Shaping a nanobody against a WD repeat protein

A tyrosine on one strand of the target sits at the heart of this site, touched by a leucine, a lysine and a tyrosine of the starting nanobody. The target is a WD domain, G-beta repeat protein from Chromadorea.

Target sequence: MNILRKQVIVGTVRGRVLFYSVSGGELMAEVCAHARAVTCISVAPESAYVLTGSEDGRFIVYKLHTRKPQAYQLDLTFKKSVLNKVEYRFSDELPNCAIMGAQFTNGRGSNIAVACFDHNAIYGYRIVKKASV

Starting nanobody: EVQLQASGGGLVQAGGSLRLSCAASGSIKGIETMAWYRQSPGKERELVAKSSIYGTYLADSVKGRFTISNDAAKNTVDLQMNSLKPEDTAVYYCNAQKLLDDDDYEIDKYVWGQGTQVTVSS

Structure prediction before any mutation:
């Protein structure tokens, strides 16, 4: 079960990511994130990051805000959706990979492990936000 | 995506030699570092040698006995292991790293190859 900031996070076979309120079951956000099924979800509680992976070979990292944020948009290779609480942070596409597992390996969300169907390898990512100018 | 193929492990007598080879294929553009690590039972995985666009490194425990070389045209990195000792017995792993270009993040992407067993008998 994927819960972060009092929301349940659900991935669909059509590649959408849905955020529901724990208290009322209310749909808080819907992201048109992936071209194919979402296969994995991971949360990093210290950063409020969410990670979704998909059969489309792409994983995406989002920040889940707990307050009403400034207006922002997701501008990725998927259909655009205007959402108040979910912000795109980072993604990568692994060529010829159906992602079957992806997870943060620390609570800050700065390390990710990814596994592809029928690959004999683990792909890792170490991610550090650049300093503000 | 980057795939690594390691070879050359096996059983050898103390004082003998082995050569490990690791070939990278797939999306290999931008690989900056290839490295060999090893892990003995009950111990943490340790860096043995690495080769990068900026130079090479050898762990103190293998200096003078091991040599790392690369062939950029073939995208391979080899570990020549001479004067082998029983304490060199381990599973040896190849690793490759590259940097992804992103406006907001510094991102190291890496992959581990399958391990190859090296056993040195006394």
């Amino acid at each position: 079960m994927n819960i972060l900031r009092k929301q349940v996070i659900v991935g669909t076979v059509r590649g959408r990511v849905l955020f529901y309120s724990v208290s009322g079951g209310e749909l808080m956000a819907e992201v048109c994130a992936h071209a194919r099924a979402v296969t994995c979800i991971s949360v990093a509680p210290e950063s409020a990051y969410v990670l979704t992976g998909s059969e489309d070979g792409r994983f995406i990292v989002y920040k889940l805000h707990t307050r009403k944020p400034q207006a922002y948009q997701l501008d990725l290779t998927f259909k655009k959706s205007v959402l108040n609480k979910v912000e795109y942070r980072f993604s990568d596409e692994l060529p010829n990979c159906a992602i079957m597992g992806a997870q943060f390996t620390n609570g800050r969300g700065s390390n990710i492990a990814v596994a592809c169907f029928d690959h004999n390898a683990i792909y890792g990512y170490r991610i550090v936000k650049k300093a503000s100018v | 995506e980057v795939q690594l193929q390691a070879s050359g492990g096996g059983l050898v007598q103390a004082g003998g030699s082995l050569r490990l080879s690791c070939a990278a294929s797939g999306s290999i553009k931008g690989i900056e570092t290839m490295a060999w690590y090893r892990q003995s039972p009950g111990k943490e995985r340790e860096l043995v040698a690495k080769s990068s666009i900026y130079g090479t490194y050898l762990a103190d425990s293998v200096k003078g006995r091991f040599t790392i070389s690369n062939d950029a045209a073939k995208n391979t990195v080899d570990l020549q292991m001479n004067s082998l000792k029983p304490e060199d017995t381990a599973v040896y792993y190849c690793n490759a790293q590259k940097l992804l270009d992103d406006d907001d993040y510094e991102i190291d992407k890496y992959v581990w190859g399958q391990g190859t067993q090296v056993t040195v008998s006394s």

Numbering runs sequentially along each chain and follows no antibody scheme. That central tyrosine is the target's Tyr125, and the binder's CDR3 loop lies alongside its strand, joined by backbone hydrogen bonds. All structures and outcomes here are computed, and none is confirmed by experiment. Each design modifies the running best, initially the starting nanobody.

Is serine in place of both Asp103 and Asp108 in CDR3 likely to hurt the interaction? No, the predicted interaction stays about the same. Binder position 103 still only grazes target Lys130, and position 108 keeps its backbone bond to target Arg126, although binder Tyr105 loses contact with target Phe90. Neither acidic side chain seems essential, but the serines are not kept.

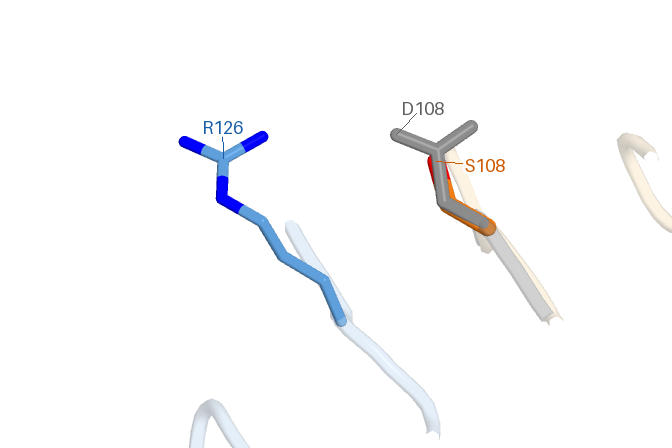
Serine in place of Asp108 beside target Arg126, with the old side chain gray, the new one orange and the target blue. Throughout, dashed lines are the polar contacts of just the one model drawn; some don't hold up in repeat predictions, and the text doesn't count them.

Does lysine in place of Leu100 in CDR3 disrupt association with the target? Yes, predicted association is severely disrupted. The leucine rests against target Asp92 and Tyr125, whereas the mutant cannot be placed reliably. A nonpolar side chain against the tyrosine ring probably matters more than a possible charge pair with the aspartate.

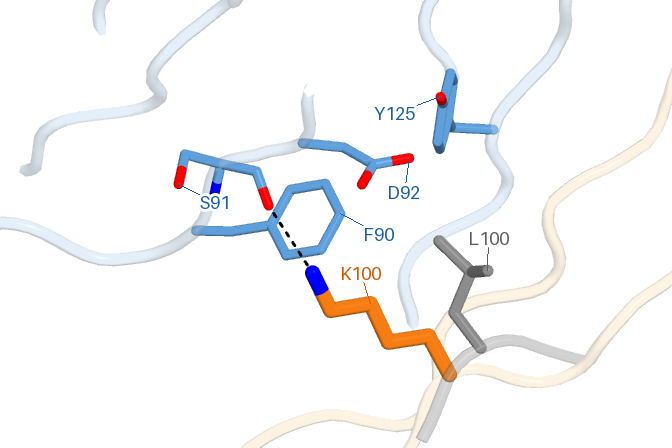
Lysine in place of Leu100, with target Phe90, Asp92 and Tyr125.

Is there any binding benefit from valine in place of Lys109 and tryptophan in place of Val111, both in CDR3? None, the pair is a large predicted liability. Lys109 forms a salt bridge with target Asp92 and lies against Tyr125, while Val111 touches target Tyr123. The mutant has no dependable binding geometry, which could reflect the lost charge, the added bulk or both.

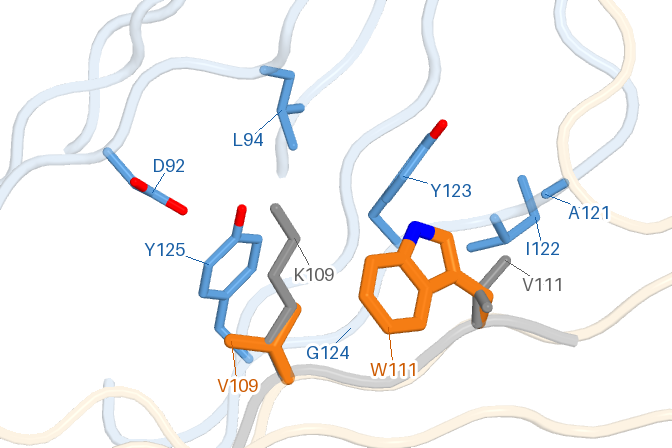
Valine in place of Lys109 and tryptophan in place of Val111, with target Asp92, Tyr123 and Tyr125.

Does proline in place of Asp102, with methionine in place of Asp108, make the nanobody bind better? No, it is predicted to bind worse. Proline trades a hydrogen bond to target Lys130 for contact with Phe90, while methionine keeps the backbone bond to target Arg126. Binder Leu100 and Tyr105 lose touch with target Asp92 and Phe90, respectively. Rigid proline may reshape the loop, though either mutation could be responsible.

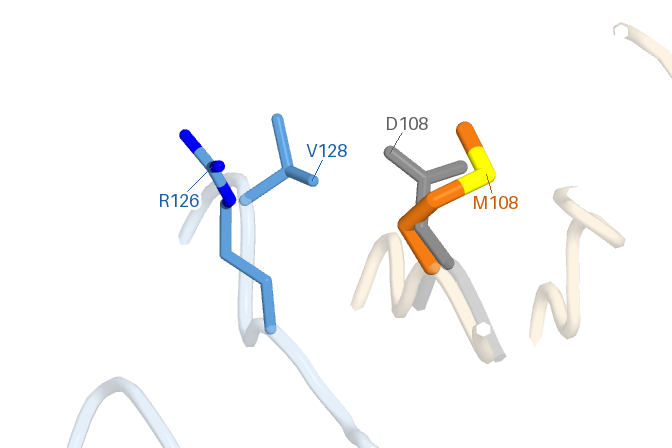
Methionine in place of Asp108, with target Arg126 and Val128.

Are glutamine in place of Leu100 and histidine in place of Tyr105 likely to hurt the interaction? Yes, they are predicted to hurt it badly. Before the change, the leucine meets target Asp92 and Tyr125, and the tyrosine spreads across target Arg89, Phe90, Ile127 and Lys129. Afterward, no convincing complex emerges. The more polar replacements plausibly cover these surfaces less well.

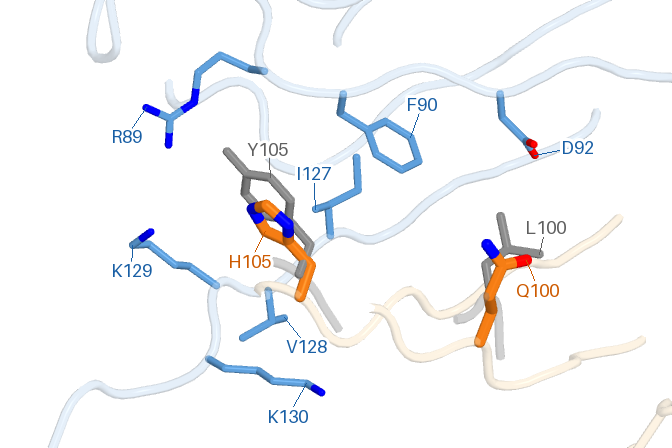
Glutamine in place of Leu100 and histidine in place of Tyr105, with target Arg89, Phe90, Asp92 and Ile127.

Do glycine in place of Asp104 and phenylalanine in place of Tyr110, both in CDR3, disrupt association? Yes, modelled association is weakened. Both positions keep their contacts, 104 with target Lys130 and 110 with target Gly124 and Tyr125. However, binder Leu100 leaves target Asp92 and Tyr125, and binder Asp102 exchanges its bond to target Lys130 for contact with Phe90. Flexible glycine may loosen the loop, but this design cannot separate the mutations.

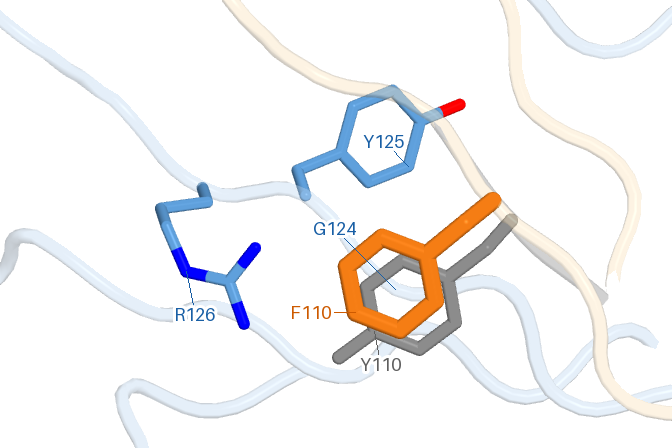
Phenylalanine in place of Tyr110, with target Gly124, Tyr125 and Arg126.

Any binding benefit from aspartate in place of Ser27 in CDR1 and glycine in place of Ile107 in CDR3? None, predicted binding is far worse. Ser27 merely brushes target Pro95, whereas Ile107 nestles against target Phe90 and Ile127. The mutant's placement is uncertain. Losing that hydrophobic packing seems the likelier cause, although the aspartate may contribute.

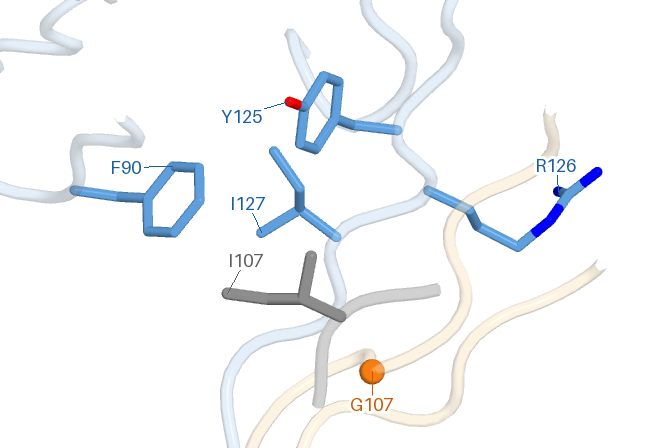
Glycine in place of Ile107, laid onto the earlier design's pose, with target Phe90 and Ile127.

Does histidine in place of Tyr110 make the nanobody bind better? No, it is predicted to bind much worse. The tyrosine pairs its backbone with target Gly124 and lies over Gly124 and Tyr125; with histidine, no trustworthy arrangement is found. Glycine leaves room above the strand, which a smaller, more polar ring may fill poorly.

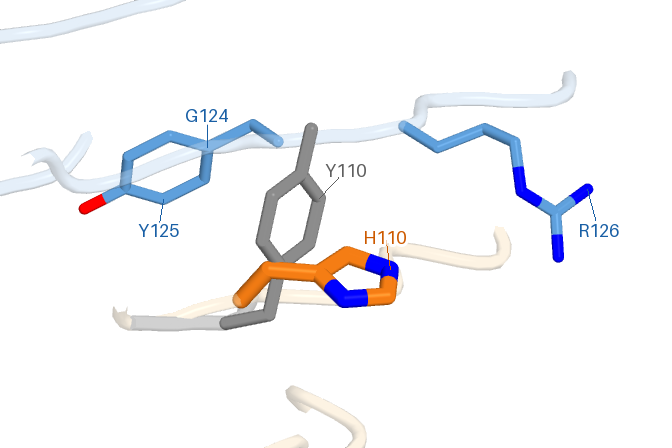
Histidine in place of Tyr110, with target Gly124, Tyr125 and Arg126.

Is threonine in place of Asp108 likely to hurt the interaction? No, it is predicted to help, and this design becomes the running best. The backbone bond to target Arg126 persists, while binder Glu1 gains contact with target Leu94 and binder Tyr105 loses contact with target Arg89. Compact, beta-branched threonine favors strand geometry, so it may steady the pairing in a way that serine and methionine do not.

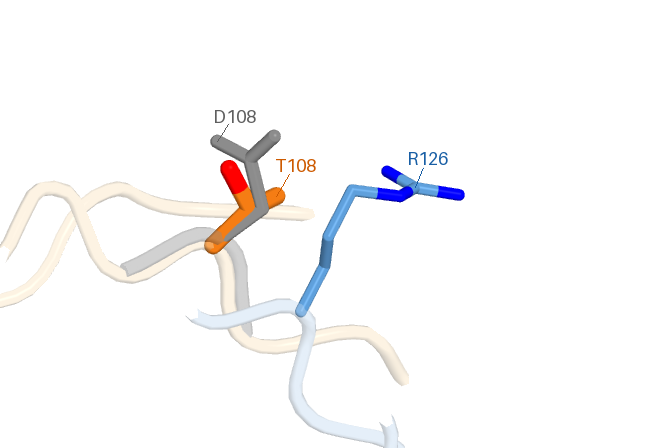
Threonine in place of Asp108, with target Arg126.

Do aspartate in place of Glu106 and phenylalanine in place of Tyr110, both in CDR3, disrupt association? No, predicted association is essentially unaffected, and the running best stands. Aspartate retains the contacts with target Val128 and Lys130. Phenylalanine keeps those with target Gly124 and also touches Tyr125. The binder tyrosine's hydroxyl therefore looks dispensable, which casts suspicion on glycine at 104 in the earlier pair.

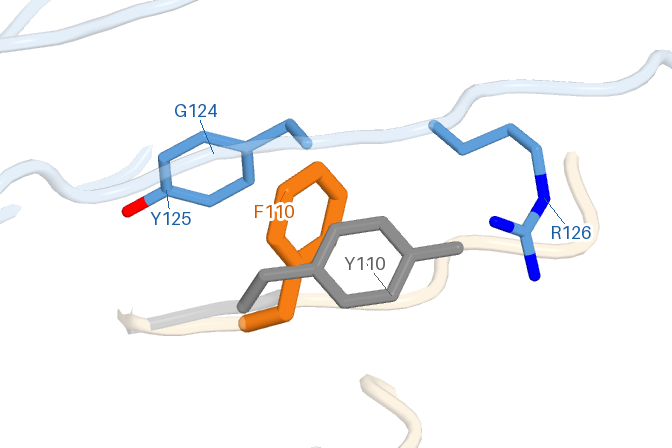
Phenylalanine in place of Tyr110, beside target Gly124, Tyr125 and Arg126.

Any binding benefit from aspartate in place of Glu106 alone? No benefit and no harm are predicted. Either residue bonds through its backbone to target Val128 and leans on Lys130, so the length of this acidic side chain appears to matter little.

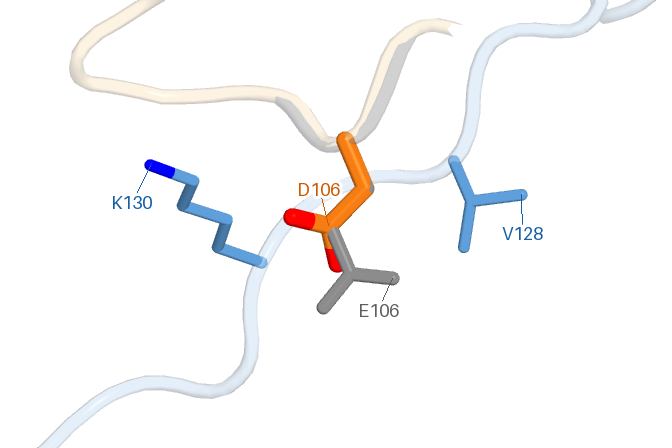
Aspartate in place of Glu106, with target Val128 and Lys130.

Does tyrosine in place of Leu58 in CDR2, with aspartate in place of Glu106, make the nanobody bind better? No, computed binding stays about the same, and neither is kept. Position 58 has no consistent contact with the target before or after, and position 106 keeps its partners. Binder Tyr105 regains target Arg89 without evident benefit.

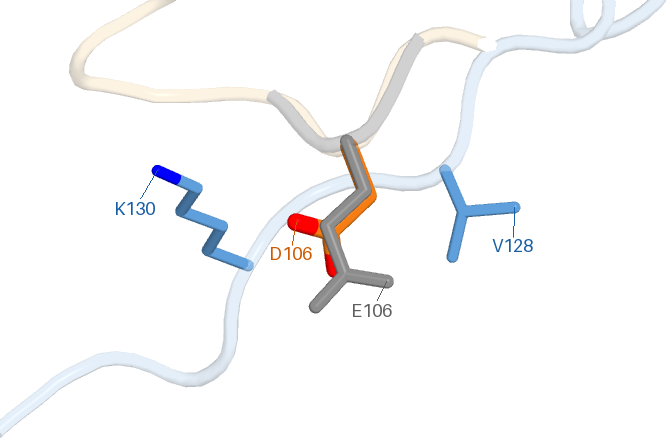
Aspartate in place of Glu106, beside target Val128 and Lys130.

Is glutamate in place of both Gln97 and Asp103 in CDR3 likely to hurt the interaction? No, it is expected to help, and both mutations join Thr108 in the running best. Gln97 has no lasting target contact, but Glu97 forms a salt bridge with target Arg126. Position 103 still only skims target Lys130. The new charge pair is a plausible explanation, though neither mutation is tested alone.

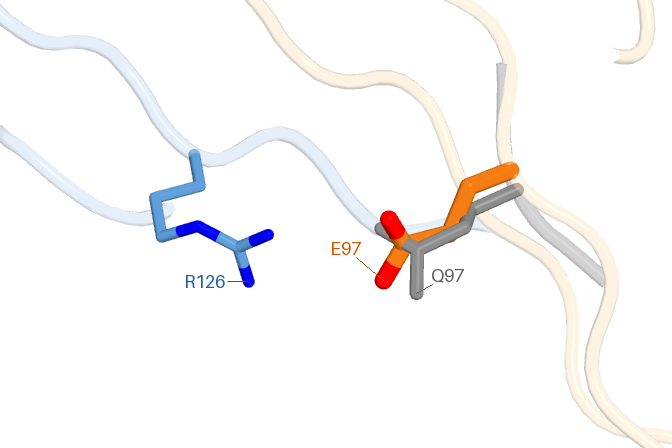
Glutamate in place of Gln97, with target Arg126.

Does glutamate in place of Tyr110 disrupt association? Yes, predicted association is weakened. The backbone bond and packing with target Gly124 survive, but contact with target Tyr125 is lost. A charged, flexible side chain is probably a poor substitute for a broad ring over this surface.

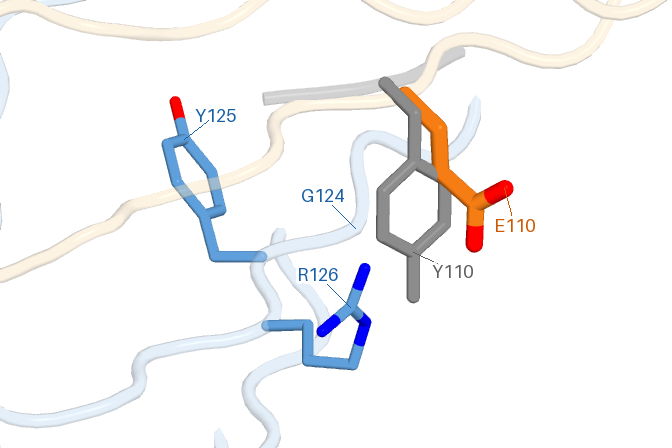
Glutamate in place of Tyr110, with target Gly124, Tyr125 and Arg126.

Any binding benefit from glutamate in place of Asp104 and tyrosine in place of Thr108? None, the pair is a predicted liability. Position 104 keeps its backbone bond to target Lys130, and position 108 still bonds to and rests against target Arg126. The contacts do not explain the decline.

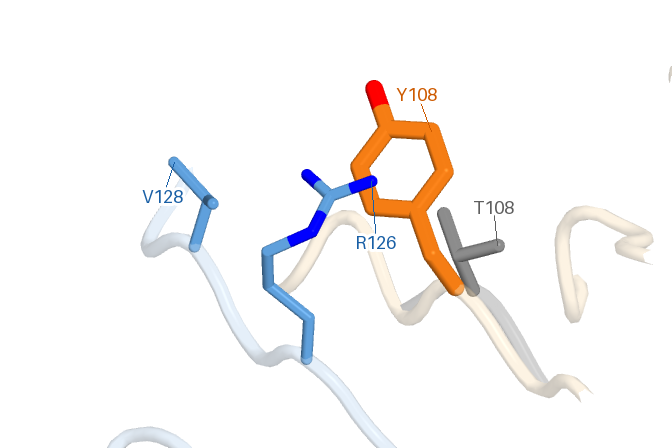
Tyrosine in place of Thr108, with target Arg126 and Val128.

The best design overall carries glutamate in place of Gln97, glutamate in place of Asp103 and threonine in place of Asp108. Its predicted binding is far better than that of the starting nanobody, with moderate confidence in the modelled interface.

Final nanobody: EVQLQASGGGLVQAGGSLRLSCAASGSIKGIETMAWYRQSPGKERELVAKSSIYGTYLADSVKGRFTISNDAAKNTVDLQMNSLKPEDTAVYYCNAEKLLDDEDYEITKYVWGQGTQVTVSS

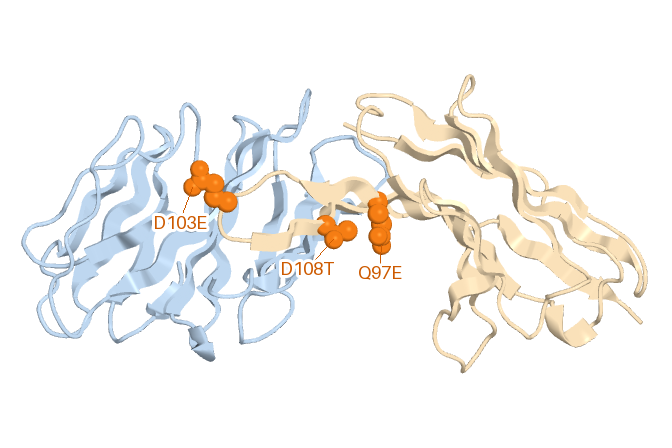
The whole final complex, with the target pale blue, the binder pale orange and the side chains that differ from the start as orange spheres.

Against this target, the predictions favor a CDR3 that pairs like a strand, with binder positions 104, 106, 108 and 110 bonding to the backbone of target Lys130, Val128, Arg126 and Gly124, respectively. Threonine suits position 108, and either acidic residue serves at 106. Glutamates at 97 and 103 are favored together, the former reaching target Arg126.

Around that pairing, they favor hydrophobic cover: leucine at 100 against target Tyr125, and tyrosine or phenylalanine at 110 over target Gly124. On the less direct evidence of paired mutations, they also favor keeping binder Tyr105 and Ile107 against target Ile127, binder Lys109 opposite target Asp92, and binder Val111 beside target Tyr123. They disfavor lysine at 100 and histidine or glutamate at 110. Proline at 102, glycine at 104 or 107, and bulky side chains at 108 appear only in pairs that fare worse, so these are also best avoided.